# Tuning a minibinder against a Peptidase M15A domain protein

The starting design is a helical minibinder of 92 residues, with two helices lying against its target, a Peptidase M15A C-terminal domain-containing protein from Candidatus Glassbacteria.

Target: MYRTPYLVFKSARLESEWSGGGTQKGVGLHPALYVVVLAAAHWHYRTLGKPAELTCLLRTPEEQKAIYPDRRDFRSPHEFGRAADLRTLGLSPETSRLWEEWLNLTFSYRGKAGARTALVHEVHGLGEHLHLQIGPQEAAPKMPESFVLHSVT

Starting design: MDEDLKDLAKLAKEAVKSYLKRRKKGLGKVIKGLKEIYKLFIKYAESLVKDTSSEEEIEEFLKIAKKVVRKAFKDALKAAGLKEIYDEVFKD

This is the structural model for those sequences.
């Protein structure tokens, strides 16, 4: 089991998903997501002196529907290993905004206007968090509206 | 800057180690993913210093950061039994 001063995991499932040991069938994390998550955790550590808490990586379609029951046609980047959530509980709004801004300046993505790598937002019933995402695959025929298209070479 | 370089080494090792522990794809995809991780880490390394450094200082920092990150990659690949692909990751 790997432990770093930069990340703690909300659950054993998340630690397993991060380490690649057990996940949804056939779904792995995008390589760029590792860098974005670790850069976010490093900023958090440098700023606050403690690790960031990872609260979500992968979601099944069933879990997605349970969170957004009225959005049956929405496919989350969490379903494709292209998103992660970090806890913002206990951060001032200014600290959360600076975290979001720095990440968006550091990791710019191609995509539709307004799409961003980092979003501080509230999920109904689950509270506020920092959402991190990697843009959609170039070959994907249908993308969620919130998905950021990004090609890193 | 010495602290940033130590942190970069730790972060790079973590990223490679975690990426390699997932169920492995063909080596071509693994190499492509490692190249992507490397390029993004160098972009991140630049962001650590660019607001407080001259262009010359940034260039010198990046020369050192590239060496540090590559060594971290080599160490992580060796630990995973994949040392032989190191040259392929950095051949271009």

On binder helix 1, Asp7 and Leu11 meet target Tyr6 and His42, Glu14 reaches target Trp18, and Tyr19 rests against target Pro31 and Tyr34. On helix 2, Ile37, Leu40 and Phe41 gather around target Val35, while Tyr44 and Leu48 adjoin target His42.

All structures and binding effects described here come from computational prediction, not experiment. Each variant builds on the working design, the best one so far.

## D7Q

Q: What happens when binder Asp7, in helix 1, becomes glutamine?

A: D7Q is computed to be strongly unfavorable and is dropped. Aspartate hydrogen-bonds to target Tyr6 and His42, whereas the variant cannot be placed reliably. Glutamine is longer and neutral, so it may lack the geometry or charge this spot needs.

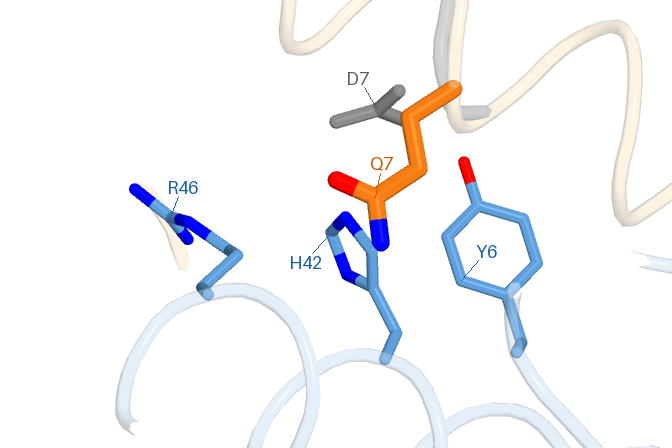
D7Q laid onto the earlier pose, with the old side chain gray, the new one orange, and target Tyr6, His42 and Arg46 blue. Here and below, any dashes link polar atoms that lie close in one sampled model; the discussion ignores those that don't recur across predictions.

## K29E

Q: What does reversing the charge of binder Lys29, in helix 2, do?

A: K29E is computed to be favorable and joins the working design. Lysine has no consistent target contact, and glutamate only grazes target Pro141, too little to explain the gain.

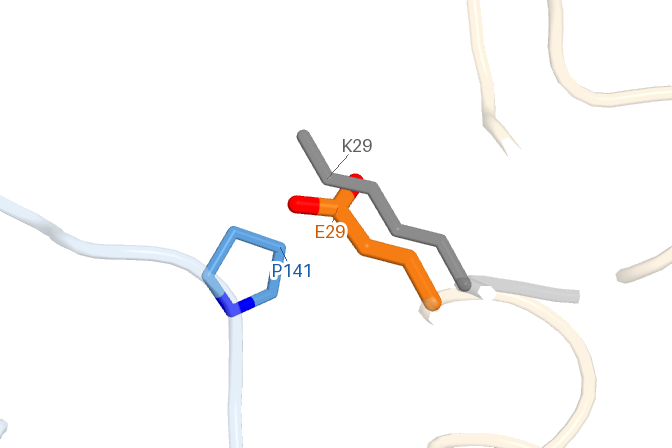
K29E with target Pro141.

## Y19L

Q: How does leucine fare in place of binder Tyr19, in helix 1?

A: Y19L is computed to be highly unfavorable, so tyrosine stays. Its ring spans target Pro31 and Tyr34, while leucine reaches only Pro31. The binder shifts, and its Glu14 loses target Thr4, Trp18 and Leu38. The broad ring probably helps position the whole helix.

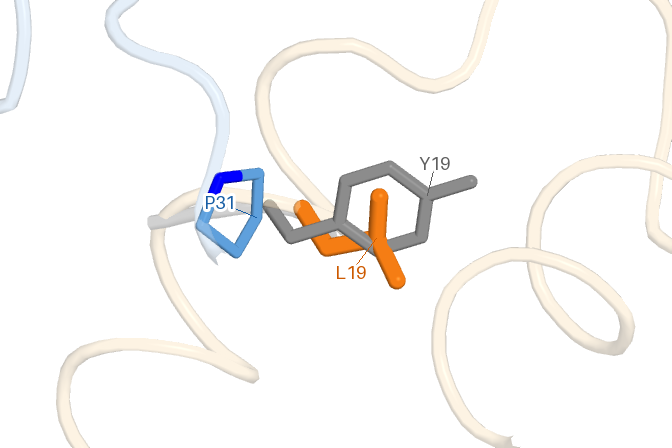
Y19L beside target Pro31, with the old binder laid onto the new pose.

## K10D

Q: What if binder Lys10, in helix 1, becomes aspartate?

A: K10D is computed to be neutral and is not kept. Either residue merely brushes target Tyr6, suggesting that charge matters little at this edge.

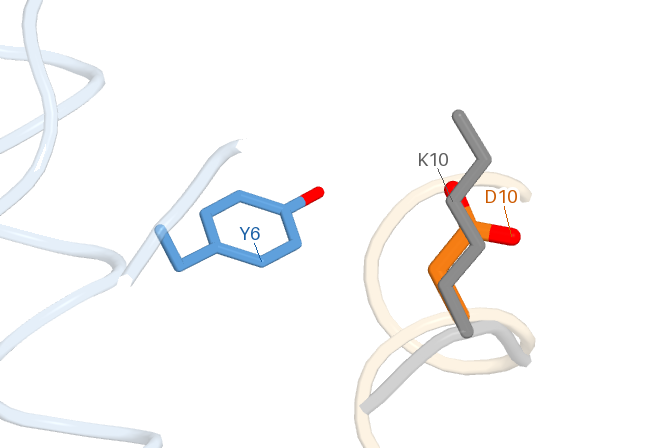
K10D with target Tyr6.

## S18N, L40A and F61G

Q: How do substitutions spread across binder helices 1, 2 and 3 combine?

A: S18N, L40A and F61G are together computed to be strongly unfavorable and are discarded. Binder Ser18 rests on target Tyr34, but asparagine only skims it and Trp18. Binder Leu40 covers target Ala32, Val35 and Phe107, while alanine retains just Val35. Binder position 61 stays off the target, though glycine could weaken its helix. The pose shifts, trading contacts elsewhere, and no single cause can be isolated.

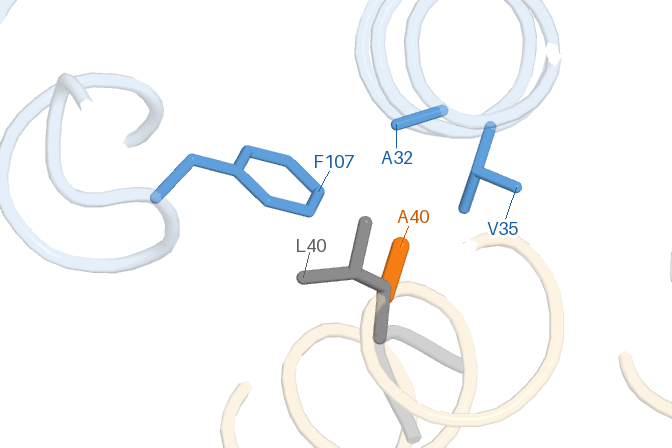
L40A with target Ala32, Val35 and Phe107.

## E14K, L40T and S47N

Q: What follows a charge reversal in helix 1 alongside two helix 2 substitutions?

A: The combination of E14K, L40T and S47N is computed to be very unfavorable and is set aside. Beforehand, binder Glu14 hydrogen-bonds to target Trp18, binder Leu40 covers the patch around target Val35, and binder Ser47 meets target Thr106. Afterwards, no dependable pose emerges. Lysine cannot accept that hydrogen bond and threonine offers less nonpolar surface, so either could contribute.

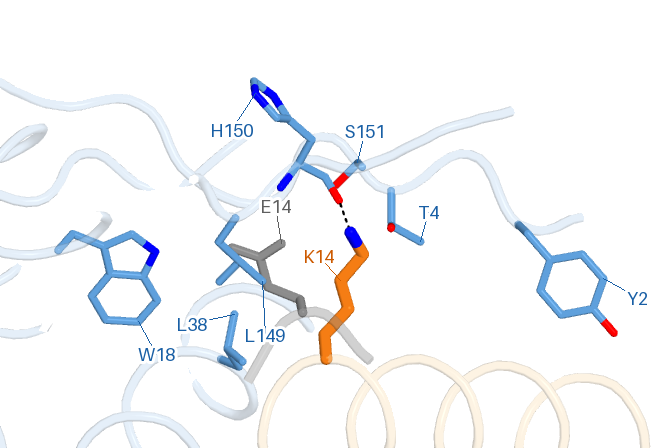
E14K with nearby target residues, including Tyr2, Thr4, Trp18 and Leu38.

## D4F, G33S and I37M

Q: What comes of an aromatic ring early in helix 1, plus serine and methionine in helix 2?

A: D4F, G33S and I37M are computed to be neutral overall, leaving the working design unchanged. Binder Phe4 lies against target Arg46, replacing a salt bridge. Binder Ser33 sits more snugly on target Pro31 than glycine does, and methionine preserves isoleucine's contacts with target Pro31 and Val35. Each may be tolerated, or their effects may cancel.

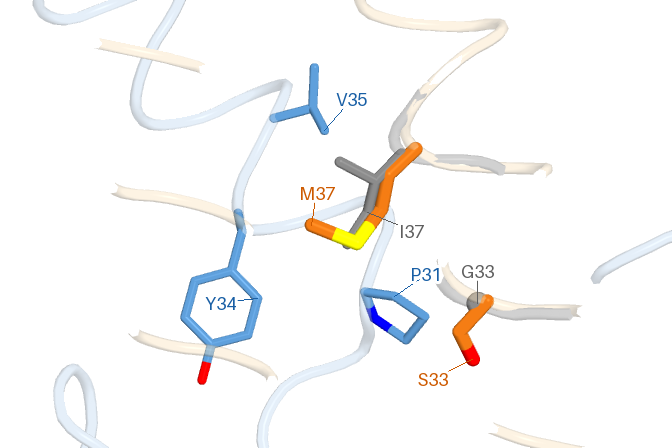
I37M and G33S with target Pro31, Tyr34 and Val35.

## E36P, I37V and Y44H

Q: How does helix 2 respond to proline, valine and histidine?

A: E36P, I37V and Y44H are computed to be sharply unfavorable as a set and are dropped. Proline loses glutamate's contact with target Ala32 and may distort the helix. Valine still meets target Pro31 and Val35. Histidine keeps tyrosine's hydrogen bond to target His42, but its smaller ring no longer nestles against that residue or target Phe107. Their separate shares are unknown.

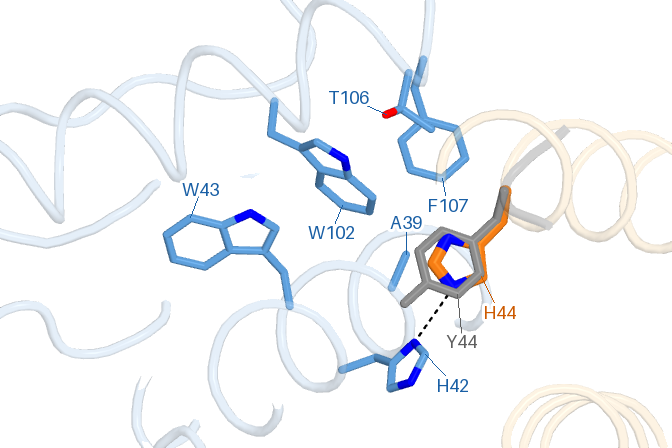
Y44H with target Ala39, His42, Trp43, Trp102, Thr106 and Phe107.

## L48K

Q: What if binder Leu48, in helix 2, becomes lysine?

A: L48K is computed to be strongly unfavorable, so leucine remains. Leucine sits against target His42, which lysine scarcely reaches. Binder Tyr44 also loses its packing there, and binder Glu14 switches its hydrogen bond from target Trp18 to Thr4. A branched nonpolar side chain seems to support this cluster better than a flexible charged one.

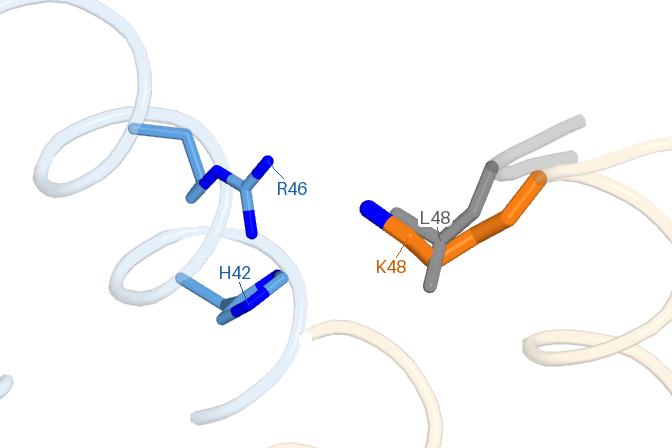
L48K with target His42 and Arg46.

## S18K, E29F and E36A

Q: What happens when helix 1 gains a positive charge and helix 2 sheds two negative ones?

A: With S18K, E29F and E36A, the result is computed to be highly unfavorable and is not kept. The original residues touch target Tyr34, Pro141 (faintly) and Ala32, respectively, but the variant's placement is uncertain. Crowding by lysine and the more positive overall charge are both possible causes.

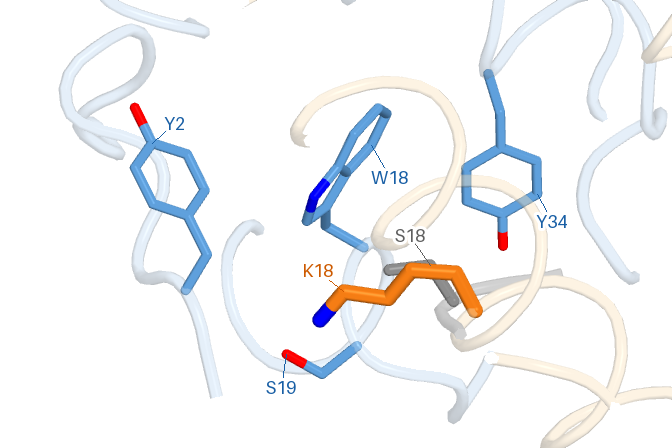
S18K with target Tyr2, Trp18, Ser19 and Tyr34.

## D7E

Q: How does lengthening binder Asp7 while keeping its charge play out?

A: D7E is computed to be strongly unfavorable, and aspartate stays. Glutamate still touches target His42 but loses the hydrogen bonds to it and Tyr6. The binder shifts, and its Glu14 loses target Trp18 and Leu38. Together with D7Q, this suggests that aspartate's short reach matters and charge alone is insufficient.

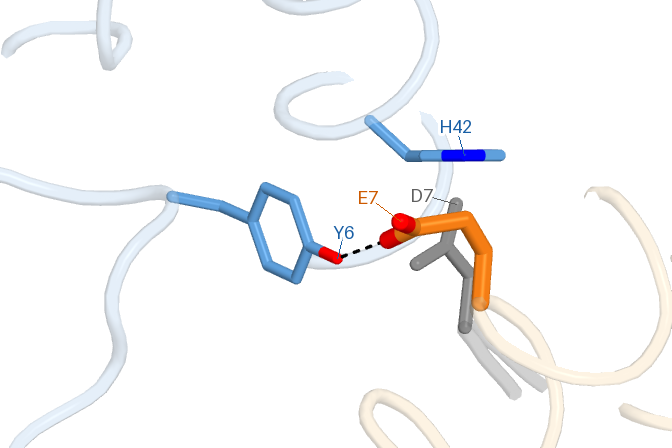
D7E with target Tyr6 and His42.

## D7N, R22L and L48E

Q: What results from removing two binder charges and introducing another?

A: D7N, R22L and L48E are jointly computed to be very unfavorable and are discarded. In the working design, Asp7 and Leu48 flank target His42, and the binder's loop residue Arg22 hydrogen-bonds to the backbone of target Leu29. The variant has no trustworthy pose. Asparagine preserves aspartate's length, but the accompanying substitutions prevent a clean test of charge.

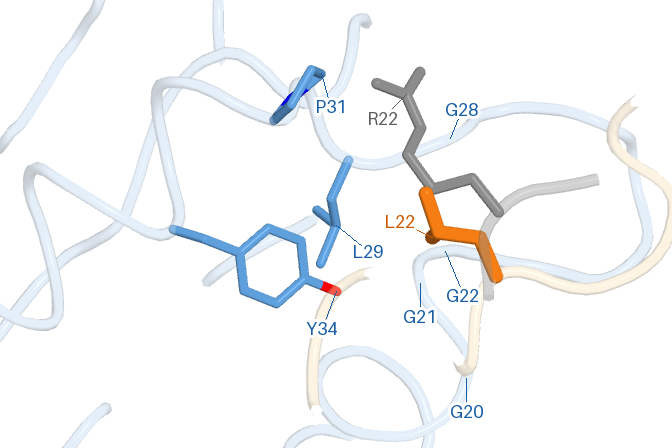
R22L with nearby target residues, including Gly20, Gly28 and Leu29.

## L11S, G33V and L48Q

Q: What if two binder leucines turn polar while a glycine grows?

A: The set L11S, G33V and L48Q is computed to be strongly unfavorable and is dropped. Binder Leu11 fits among target Tyr6, Leu38 and His42, binder Leu48 also meets that histidine, and binder Gly33 skims target Pro31. The variant cannot be positioned with confidence. Lost nonpolar packing is a plausible reason, though valine might also crowd the proline.

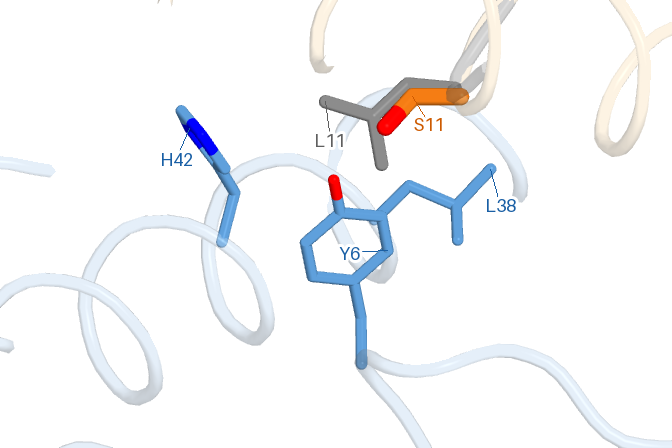
L11S laid onto the earlier pose, with target Tyr6, Leu38 and His42.

## L11M, L27D and I37M

Q: How do two interface methionines and a loop aspartate affect the binder?

A: L11M, L27D and I37M are computed to be favorable together, and all enter the working design. Binder Met11 retains target Tyr6, Leu38 and His42, while binder Met37 retains target Pro31 and Val35. Neither residue at binder position 27 steadily contacts the target.

Elsewhere, binder Asp7, Lys13 and Glu14 gain packing against target Tyr6, Tyr2 and Arg3, respectively, while binder Glu14 and Arg22 lose target Leu38 and Gly28. Flexible methionines may let the helices settle differently, but no substitution can be credited alone.

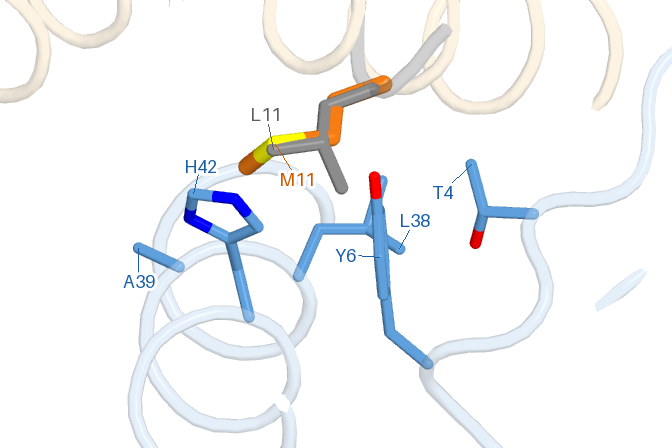
L11M with target Thr4, Tyr6, Leu38, Ala39 and His42.

## K21E

Q: What does reversing the charge of binder Lys21, in helix 1, bring?

A: K21E is computed to be neutral, so lysine stays. Both residues lie against target Gly20, and glutamate adds target Ser19. Binder Glu14 also gains a salt bridge to target Arg3, while binder Ser18 loses target Ser19. New contacts need not improve predicted binding.

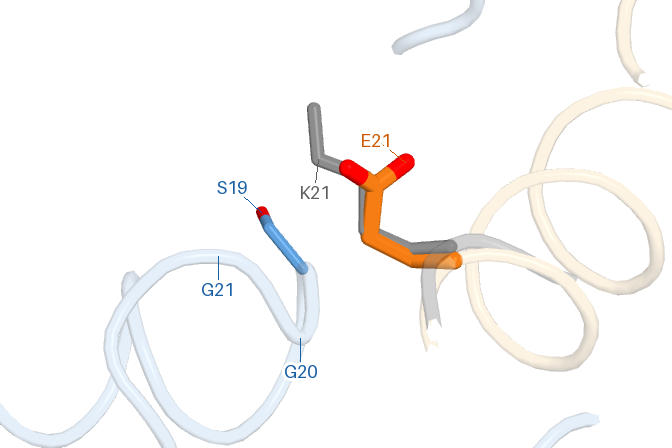
K21E with target Ser19, Gly20 and Gly21.

## The resulting design

The best design carries L11M, L27D, K29E and I37M. It is computed to be far more favorable than the start, with a confidently predicted interface.

Final design: MDEDLKDLAKMAKEAVKSYLKRRKKGDGEVIKGLKEMYKLFIKYAESLVKDTSSEEEIEEFLKIAKKVVRKAFKDALKAAGLKEIYDEVFKD

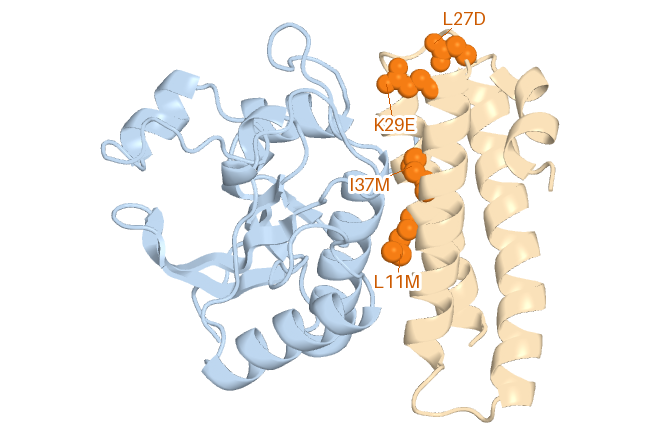
The final complex, with the target pale blue, the binder pale orange and side chains that differ from the start as orange spheres.

## What this target wants

Around target His42, the predictions favor a short hydrogen-bonding aspartate at binder position 7 and nonpolar side chains at 11 and 48. Against target Pro31 and Tyr34, they favor tyrosine's broad ring at binder position 19. The evidence for 7, 19 and 48 is clearest because each is changed alone.

Combined variants also suggest keeping binder Tyr44 as a large aromatic, Glu14 as an acceptor for target Trp18, and substantial nonpolar residues at binder positions 37 and 40 over target Val35. At the binder's margins, glutamate is preferred to lysine at 29, while 10 and 21 tolerate charge reversal.

The predictions argue against lengthening binder Asp7, trading Tyr19's ring for leucine or placing a charge at 48. Less certainly, they also disfavor small or polar replacements within the binder's nonpolar face.